Target: HPt domain-containing protein from Mycobacterium

Target sequence: MTDSPYSEQPAPQDLKKIAADFATARRLFADMAAADQEGVAEGLRRVEESGRGASVLLAACQLGLEFARTCESANLLRDDEGPLTLQVFLDSSALNQLAAQAD

Starting minibinder sequence: SKIIIEALAKFLEKNLEDAKKALEKEEKDFYKIIDKLEEEAKGMGKEIQEELKKIRREFSNYANNMYKIIDLLDIIIDLLKKELEKMS

Structure prediction before any mutation:
């Protein structure tokens, strides 16, 4: 049993799969930005067929978070009263209000 | 359009819980490692101990923000499903 501080690192092929998940998430974002409806639908289908849907979804969330942090650093996360911190922006009730309105 | 809304709702609905479980596992694995490193650092200099505390704090902030994004996606699933019902 290896309880040493030198735990096994991920295998190189696992790192390649993770990098591919981020590339897939970026392609989906690019297709969405281009309004390429068939590209988005096909990309999501291929991800599902690969069995890596959860991994790609997490990669997409991580990319979204990094973008939001960049926006926070540039003071682009704002409301009528001025700049918002990332945490206040994420805690915003905007999406919760949309859910309540849909009820 | 309906094509994107339907594809996105299906993808999120199928994968969101598994994504949350994967994040929970990543968090547990991280804390096991950082707990061991902090224990081993007790005999070392204060600079190393403070750096490990900073790394723990930064990961905790990352994980909390990721859970908030996942919670928002749960709400988005419900909104997408209601929109699809209007299109039927």
């Amino acid at each position: 049993m290896t309880d040493s501080p030198y735990s096994e690192q991920p295998a190189p092929q696992d790192l390649k799969k993770i990098a591919a998940d981020f590339a897939t998430a970026r392609r989906l974002f690019a297709d969405m930005a281009a309004a390429d409806q068939e590209g988005v639908a096909e990309g999501l289908r291929r991800v599902e067929e690969s069995g890596r849907g959860a991994s790609v979804l997490l990669a997409a969330c991580q990319l979204g978070l990094e973008f939001a942090r960049t926006c926070e650093s540039a003071n682009l996360l704002r409301d009528d009263e001025g700049p918002l911190t990332l945490q206040v922006f994420l805690d915003s009730s905007a999406l919760n209000q949309l859910a309540a309105q849909a009820d | 359009s309906k094509i994107i809304i339907e594809a996105l709702a299906k993808f999120l609905e199928k994968n969101l819980e598994d994504a949350k479980k994967a994040l929970e596992k990543e968090e547990k694995d991280f804390y096991k490692i950082i707990d061991k490193l902090e224990e081993e650092a007790k005999g070392m200099g204060k600079e190393i101990q403070e750096e490990l505390k900073k790394i723990r704090r930064e990961f905790s902030n990352y994980a909390n923000n990721m859970y908030k994004i996942i919670d928002l996606l749960d709400i988005i699933i419900d909104l997408l499903k209601k929109e699809l019902e209007k299109m039927s």

The structures and effects on binding described here are computed, so they are plausible estimates rather than measurements.

## Variant 1: position 82

The first change is lysine 82 to arginine, late in the binder's second helix, where the lysine only grazes target Ala102. Predicted binding stays about level, and the starting design remains the running best. Arg82 brushes target Asp103 instead, probably too lightly for the opposite charges to help.

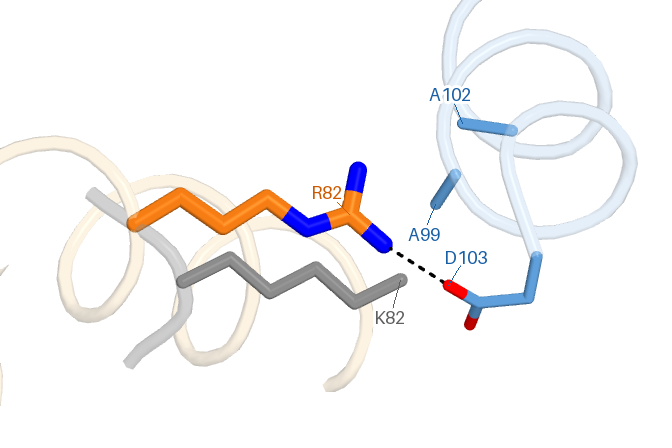
Lysine 82 to arginine beside target Ala99, Ala102 and Asp103, with the old side chain in gray, the new one in orange and target residues in blue. Only one of the repeated predictions is pictured each time, with dashes for its possible hydrogen bonds; the text follows the consensus of the predictions, so the two can differ.

## Variant 2: position 62

This variant changes tyrosine 62 to phenylalanine in the second helix. The tyrosine lies against target Gln62 and Leu65 and hydrogen bonds to the glutamine. There is no clear predicted gain or loss, so the tyrosine stays. Phe62 keeps the packing without the hydrogen bond, suggesting that the ring matters more than its hydroxyl.

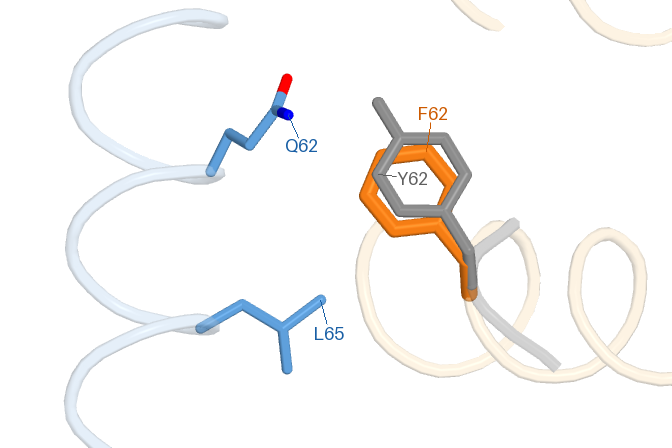
Tyrosine 62 to phenylalanine, with target Gln62 and Leu65.

## Variant 3: position 36

In the first helix, the change is lysine 36 to arginine, at a residue with no stable target contact. The prediction hardly moves, and the change is dropped. Arg36 does not engage the target either, which likely explains the tie.

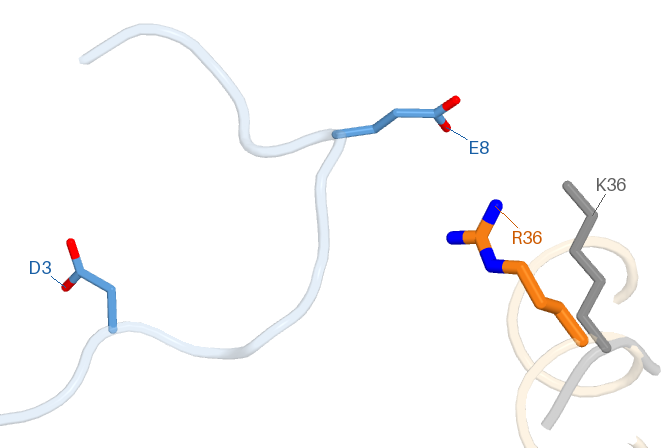
Lysine 36 to arginine, with target Asp3 and Glu8.

## Variant 4: position 14

Next comes lysine 14 to arginine in the first helix, where the lysine rests against target Glu48. The result is a predicted gain, and this variant becomes the running best.

Arg14 keeps that contact and adds a salt bridge to Glu48. Its long reach and broad guanidinium group plausibly suit the carboxylate better than lysine's amine does. Binder Leu72 and Ile75 also pick up contacts with target Gln97, and Ile75 with Gln101, so the benefit may not be entirely local.

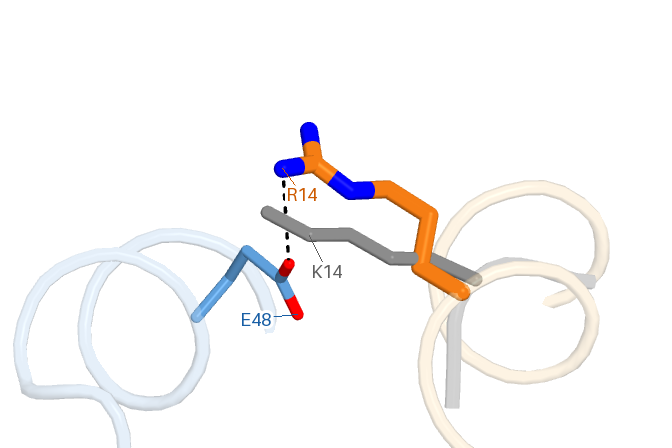
Lysine 14 to arginine, with target Glu48.

## Variant 5: position 72

This variant tries leucine 72 to valine in the second helix, where the leucine touches target Ser93 and Gln97. Predicted binding is much the same, and the leucine is kept. Val72 meets target Leu95 instead, while binder Ile75 loses touch with target Gln97 and binder Asp78 loses a hydrogen bond to target Gln101. This stretch appears to tolerate more than one packing arrangement.

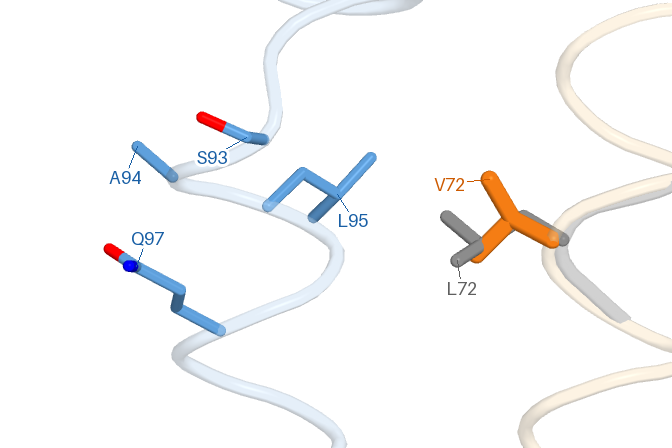
Leucine 72 to valine, with target Ser93, Ala94, Leu95 and Gln97.

## Variant 6: position 68

The change here is lysine 68 to asparagine. From the second helix, the lysine lies along target Leu90 and Asp91 and forms a salt bridge with the aspartate. A predicted loss follows, so Lys68 stays.

Asn68 still touches Leu90 but offers Asp91 only a neutral hydrogen bond. Losing the charge pair is the likely cost, although binder Leu72 and Ile75 also shift from target Gln97 toward Leu95.

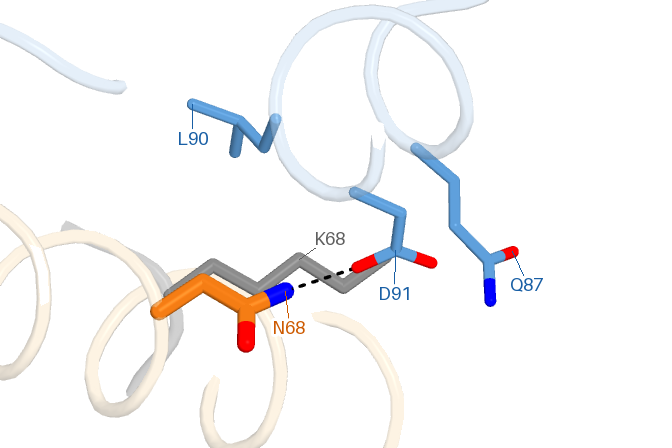
Lysine 68 to asparagine, with target Gln87, Leu90 and Asp91.

## Variant 7: position 14

This variant changes arginine 14 to tyrosine, replacing the side chain that packs and forms a salt bridge with target Glu48. It gives a predicted loss and is set aside. Tyr14 leans on Glu48 with neither a salt bridge nor a hydrogen bond, which suggests that bulk alone serves this acidic spot poorly.

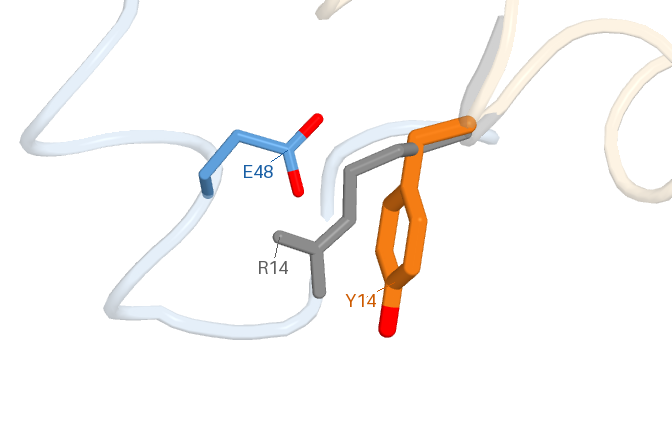
Arginine 14 to tyrosine, with target Glu48.

## Variant 8: position 79

Toward the end of the second helix, the change is leucine 79 to glutamate, where the leucine touches target Gln101. The prediction is a draw, and the running best stands. Glu79 also rests on Gln101, without hydrogen bonding to it. That target residue gains a hydrogen bond to the backbone of binder Ile75 and loses one to binder Asp78, so the rearrangements may cancel out.

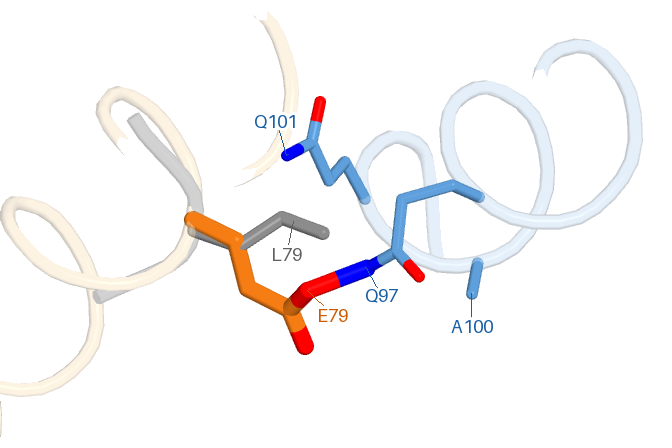
Leucine 79 to glutamate, with target Gln97, Ala100 and Gln101.

## Variant 9: position 4

Near the start of the first helix, this variant changes isoleucine 4 to tyrosine. The isoleucine sits against target Gln37 and Val40. A predicted gain makes this the running best, now carrying Tyr4 and Arg14.

Tyr4 touches the same residues, and there are only small packing shifts around binder Leu72 and Ile75, so the contacts do not explain the gain. The larger ring may simply cover this patch more fully.

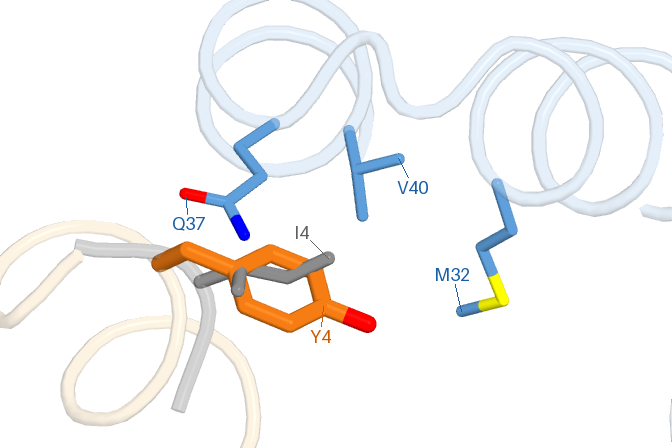
Isoleucine 4 to tyrosine, with target Met32, Gln37 and Val40.

## Variant 10: position 75

The next change, isoleucine 75 to leucine, affects a second-helix residue nestled against target Ala94, Gln97 and Leu98. With predicted binding essentially unchanged, the isoleucine remains. Leu75 keeps Ala94 and Gln97, gives up Leu98 and makes a backbone hydrogen bond to target Gln101. Either hydrophobic shape seems adequate.

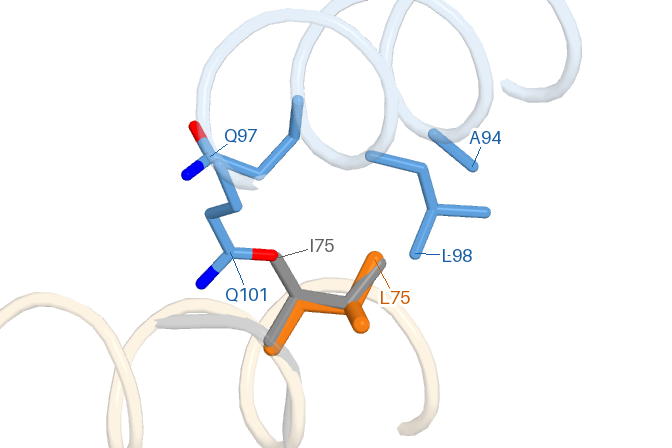
Isoleucine 75 to leucine, with target Ala94, Gln97, Leu98 and Gln101.

## Variant 11: position 14

This variant tries arginine 14 to histidine. In the current running best, the arginine touches target Glu48 but no longer shows the salt bridge. The two designs are about even in predicted binding, and Arg14 is retained.

His14 both packs against Glu48 and hydrogen bonds to it, which tyrosine did not. The site may favor a side chain able to make a polar contact with the glutamate, though the arginine's inconsistent salt bridge makes this tentative.

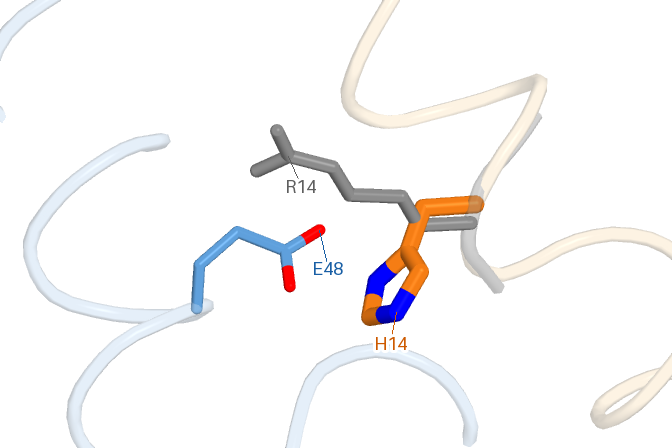
Arginine 14 to histidine, with target Glu48.

## Variant 12: position 33

The change is isoleucine 33 to valine, at a first-helix position without a lasting target contact. No clear predicted difference emerges, and the running best is unchanged. Val33 also stays off the interface, so removing a methyl group presumably matters little.

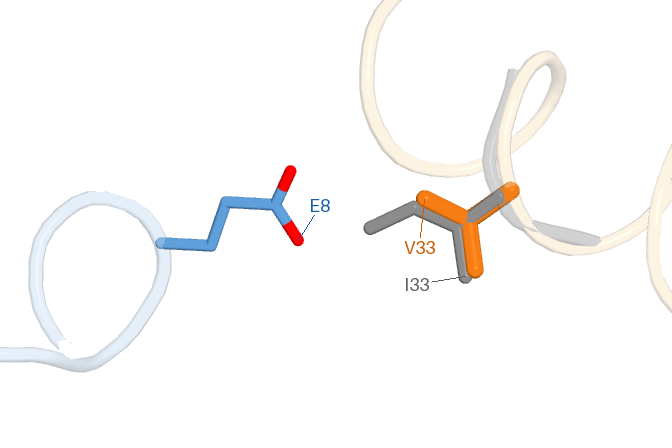
Isoleucine 33 to valine, with target Glu8.

## Variant 13: position 37

Farther along that helix comes leucine 37 to histidine, where the leucine has no consistent partner on the target. This is neutral in the prediction and is not carried forward. His37 finds no partner either, probably leaving the interface indifferent to its greater polarity.

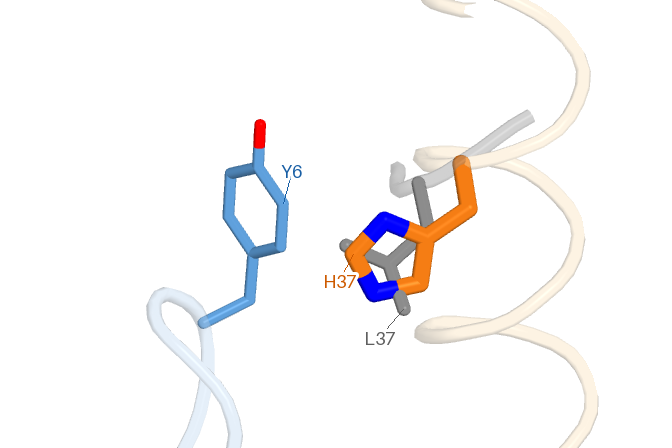
Leucine 37 to histidine, with target Tyr6.

## Variant 14: position 8

This variant changes leucine 8 to isoleucine in the first helix, where the leucine presses against target Leu44. Predicted binding holds steady, and Leu8 stays. Ile8 only just reaches Leu44. The looser contact may be tolerated because binder Phe11 also covers that residue.

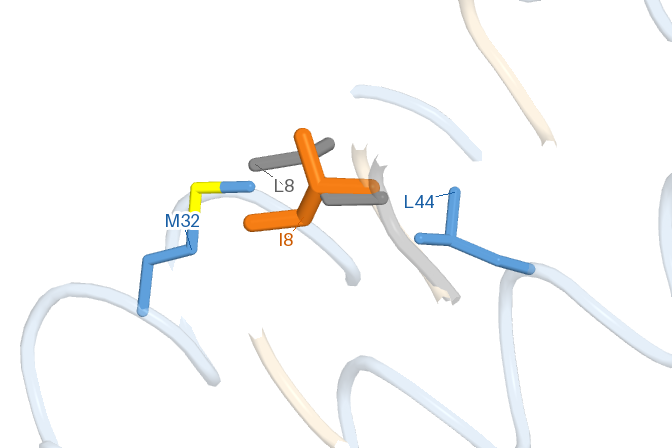
Leucine 8 to isoleucine, with target Met32 and Leu44.

## Variant 15: position 79

Here the change is leucine 79 to asparagine, with the leucine now lying against target Gln97 and Gln101. The variant shows a predicted gain and becomes the running best, adding Asn79 to Tyr4 and Arg14.

Asn79 hydrogen bonds to both glutamines and to the backbone of Gln97, while still packing against Gln101. Binder Leu72 and Ile76 gain contact with Gln97, and binder Lys68 shifts its packing from target Asp91 to Gln87 while keeping its salt bridge. A short amide that both donates and accepts hydrogen bonds likely suits these glutamines. Glutamate made no such bonds in the earlier design, so polarity alone seems insufficient.

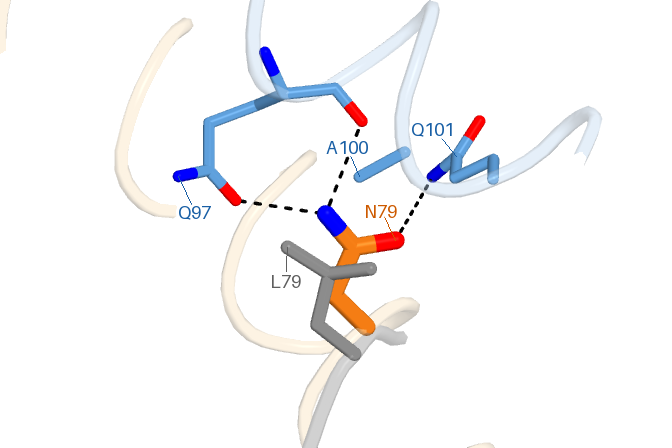
Leucine 79 to asparagine, with target Gln97, Ala100 and Gln101.

## Variant 16: position 69

This variant changes isoleucine 69 to lysine in the second helix, where the isoleucine fits against target Cys61, Leu65 and Leu90. The predicted loss is large, and the change is discarded. Lys69 keeps only the contact with Cys61. It probably pays both for losing the leucine contacts and for bringing a charge into a nonpolar patch.

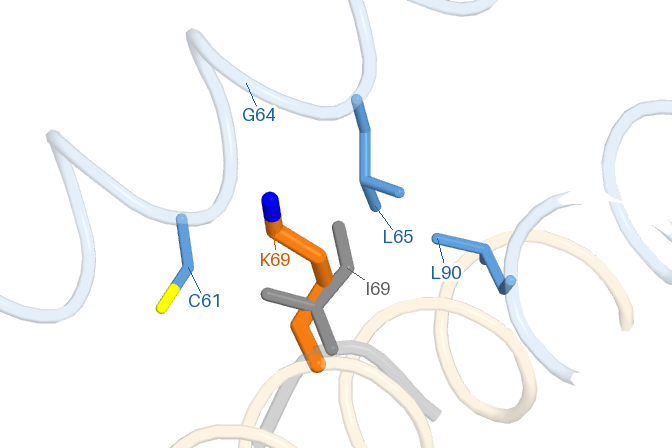
Isoleucine 69 to lysine, with target Cys61, Gly64, Leu65 and Leu90.

## The final design

The best design overall is variant 15, which combines isoleucine 4 to tyrosine, lysine 14 to arginine and leucine 79 to asparagine. It shows a large predicted gain over the start, and its interface is modelled with confidence.

Final sequence: SKIYIEALAKFLERNLEDAKKALEKEEKDFYKIIDKLEEEAKGMGKEIQEELKKIRREFSNYANNMYKIIDLLDIIIDNLKKELEKMS

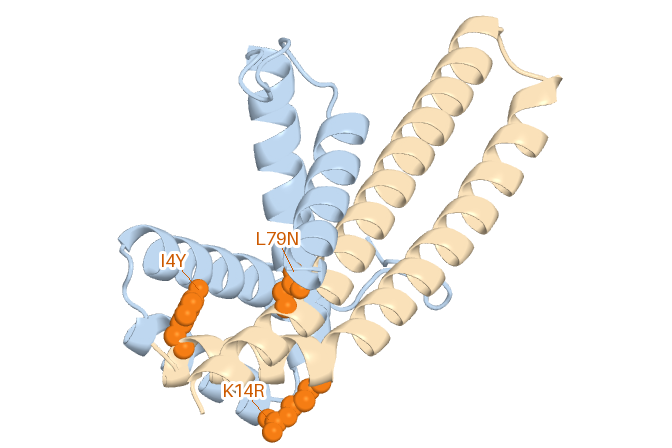
The final complex, with the target in pale blue, the binder in pale orange and the side chains that differ from the start as orange spheres.

## What the predictions favor

The predictions favor a hydrophobic center spanning both binder helices. Binder Ile69 sits against target Cys61, Leu65 and Leu90, alongside binder Met66 and the aromatic ring at 62. On the first helix, binder Phe11, Leu12, Leu16 and Ala19 gather around target Leu57, and binder Asn15 hydrogen bonds to target Glu48 and the Ala54 backbone. That first-helix group and Met66 are never varied, so their importance is inferred from contacts alone.

Around this center, the favored binder residues are tyrosine at 4 over target Gln37 and Val40, lysine at 68 opposite target Asp91, and asparagine at 79 by target Gln97 and Gln101. Arginine or histidine suits binder position 14 near target Glu48, although the arginine makes no steady contact in the final model. Binder positions 8, 72 and 75 accept similar hydrophobic side chains, while the changes tried at 33, 36, 37 and 82 make little difference.

The predictions argue against losing the positive charge at binder position 68, placing tyrosine at 14 and, above all, putting a charged side chain such as lysine into the hydrophobic site at 69.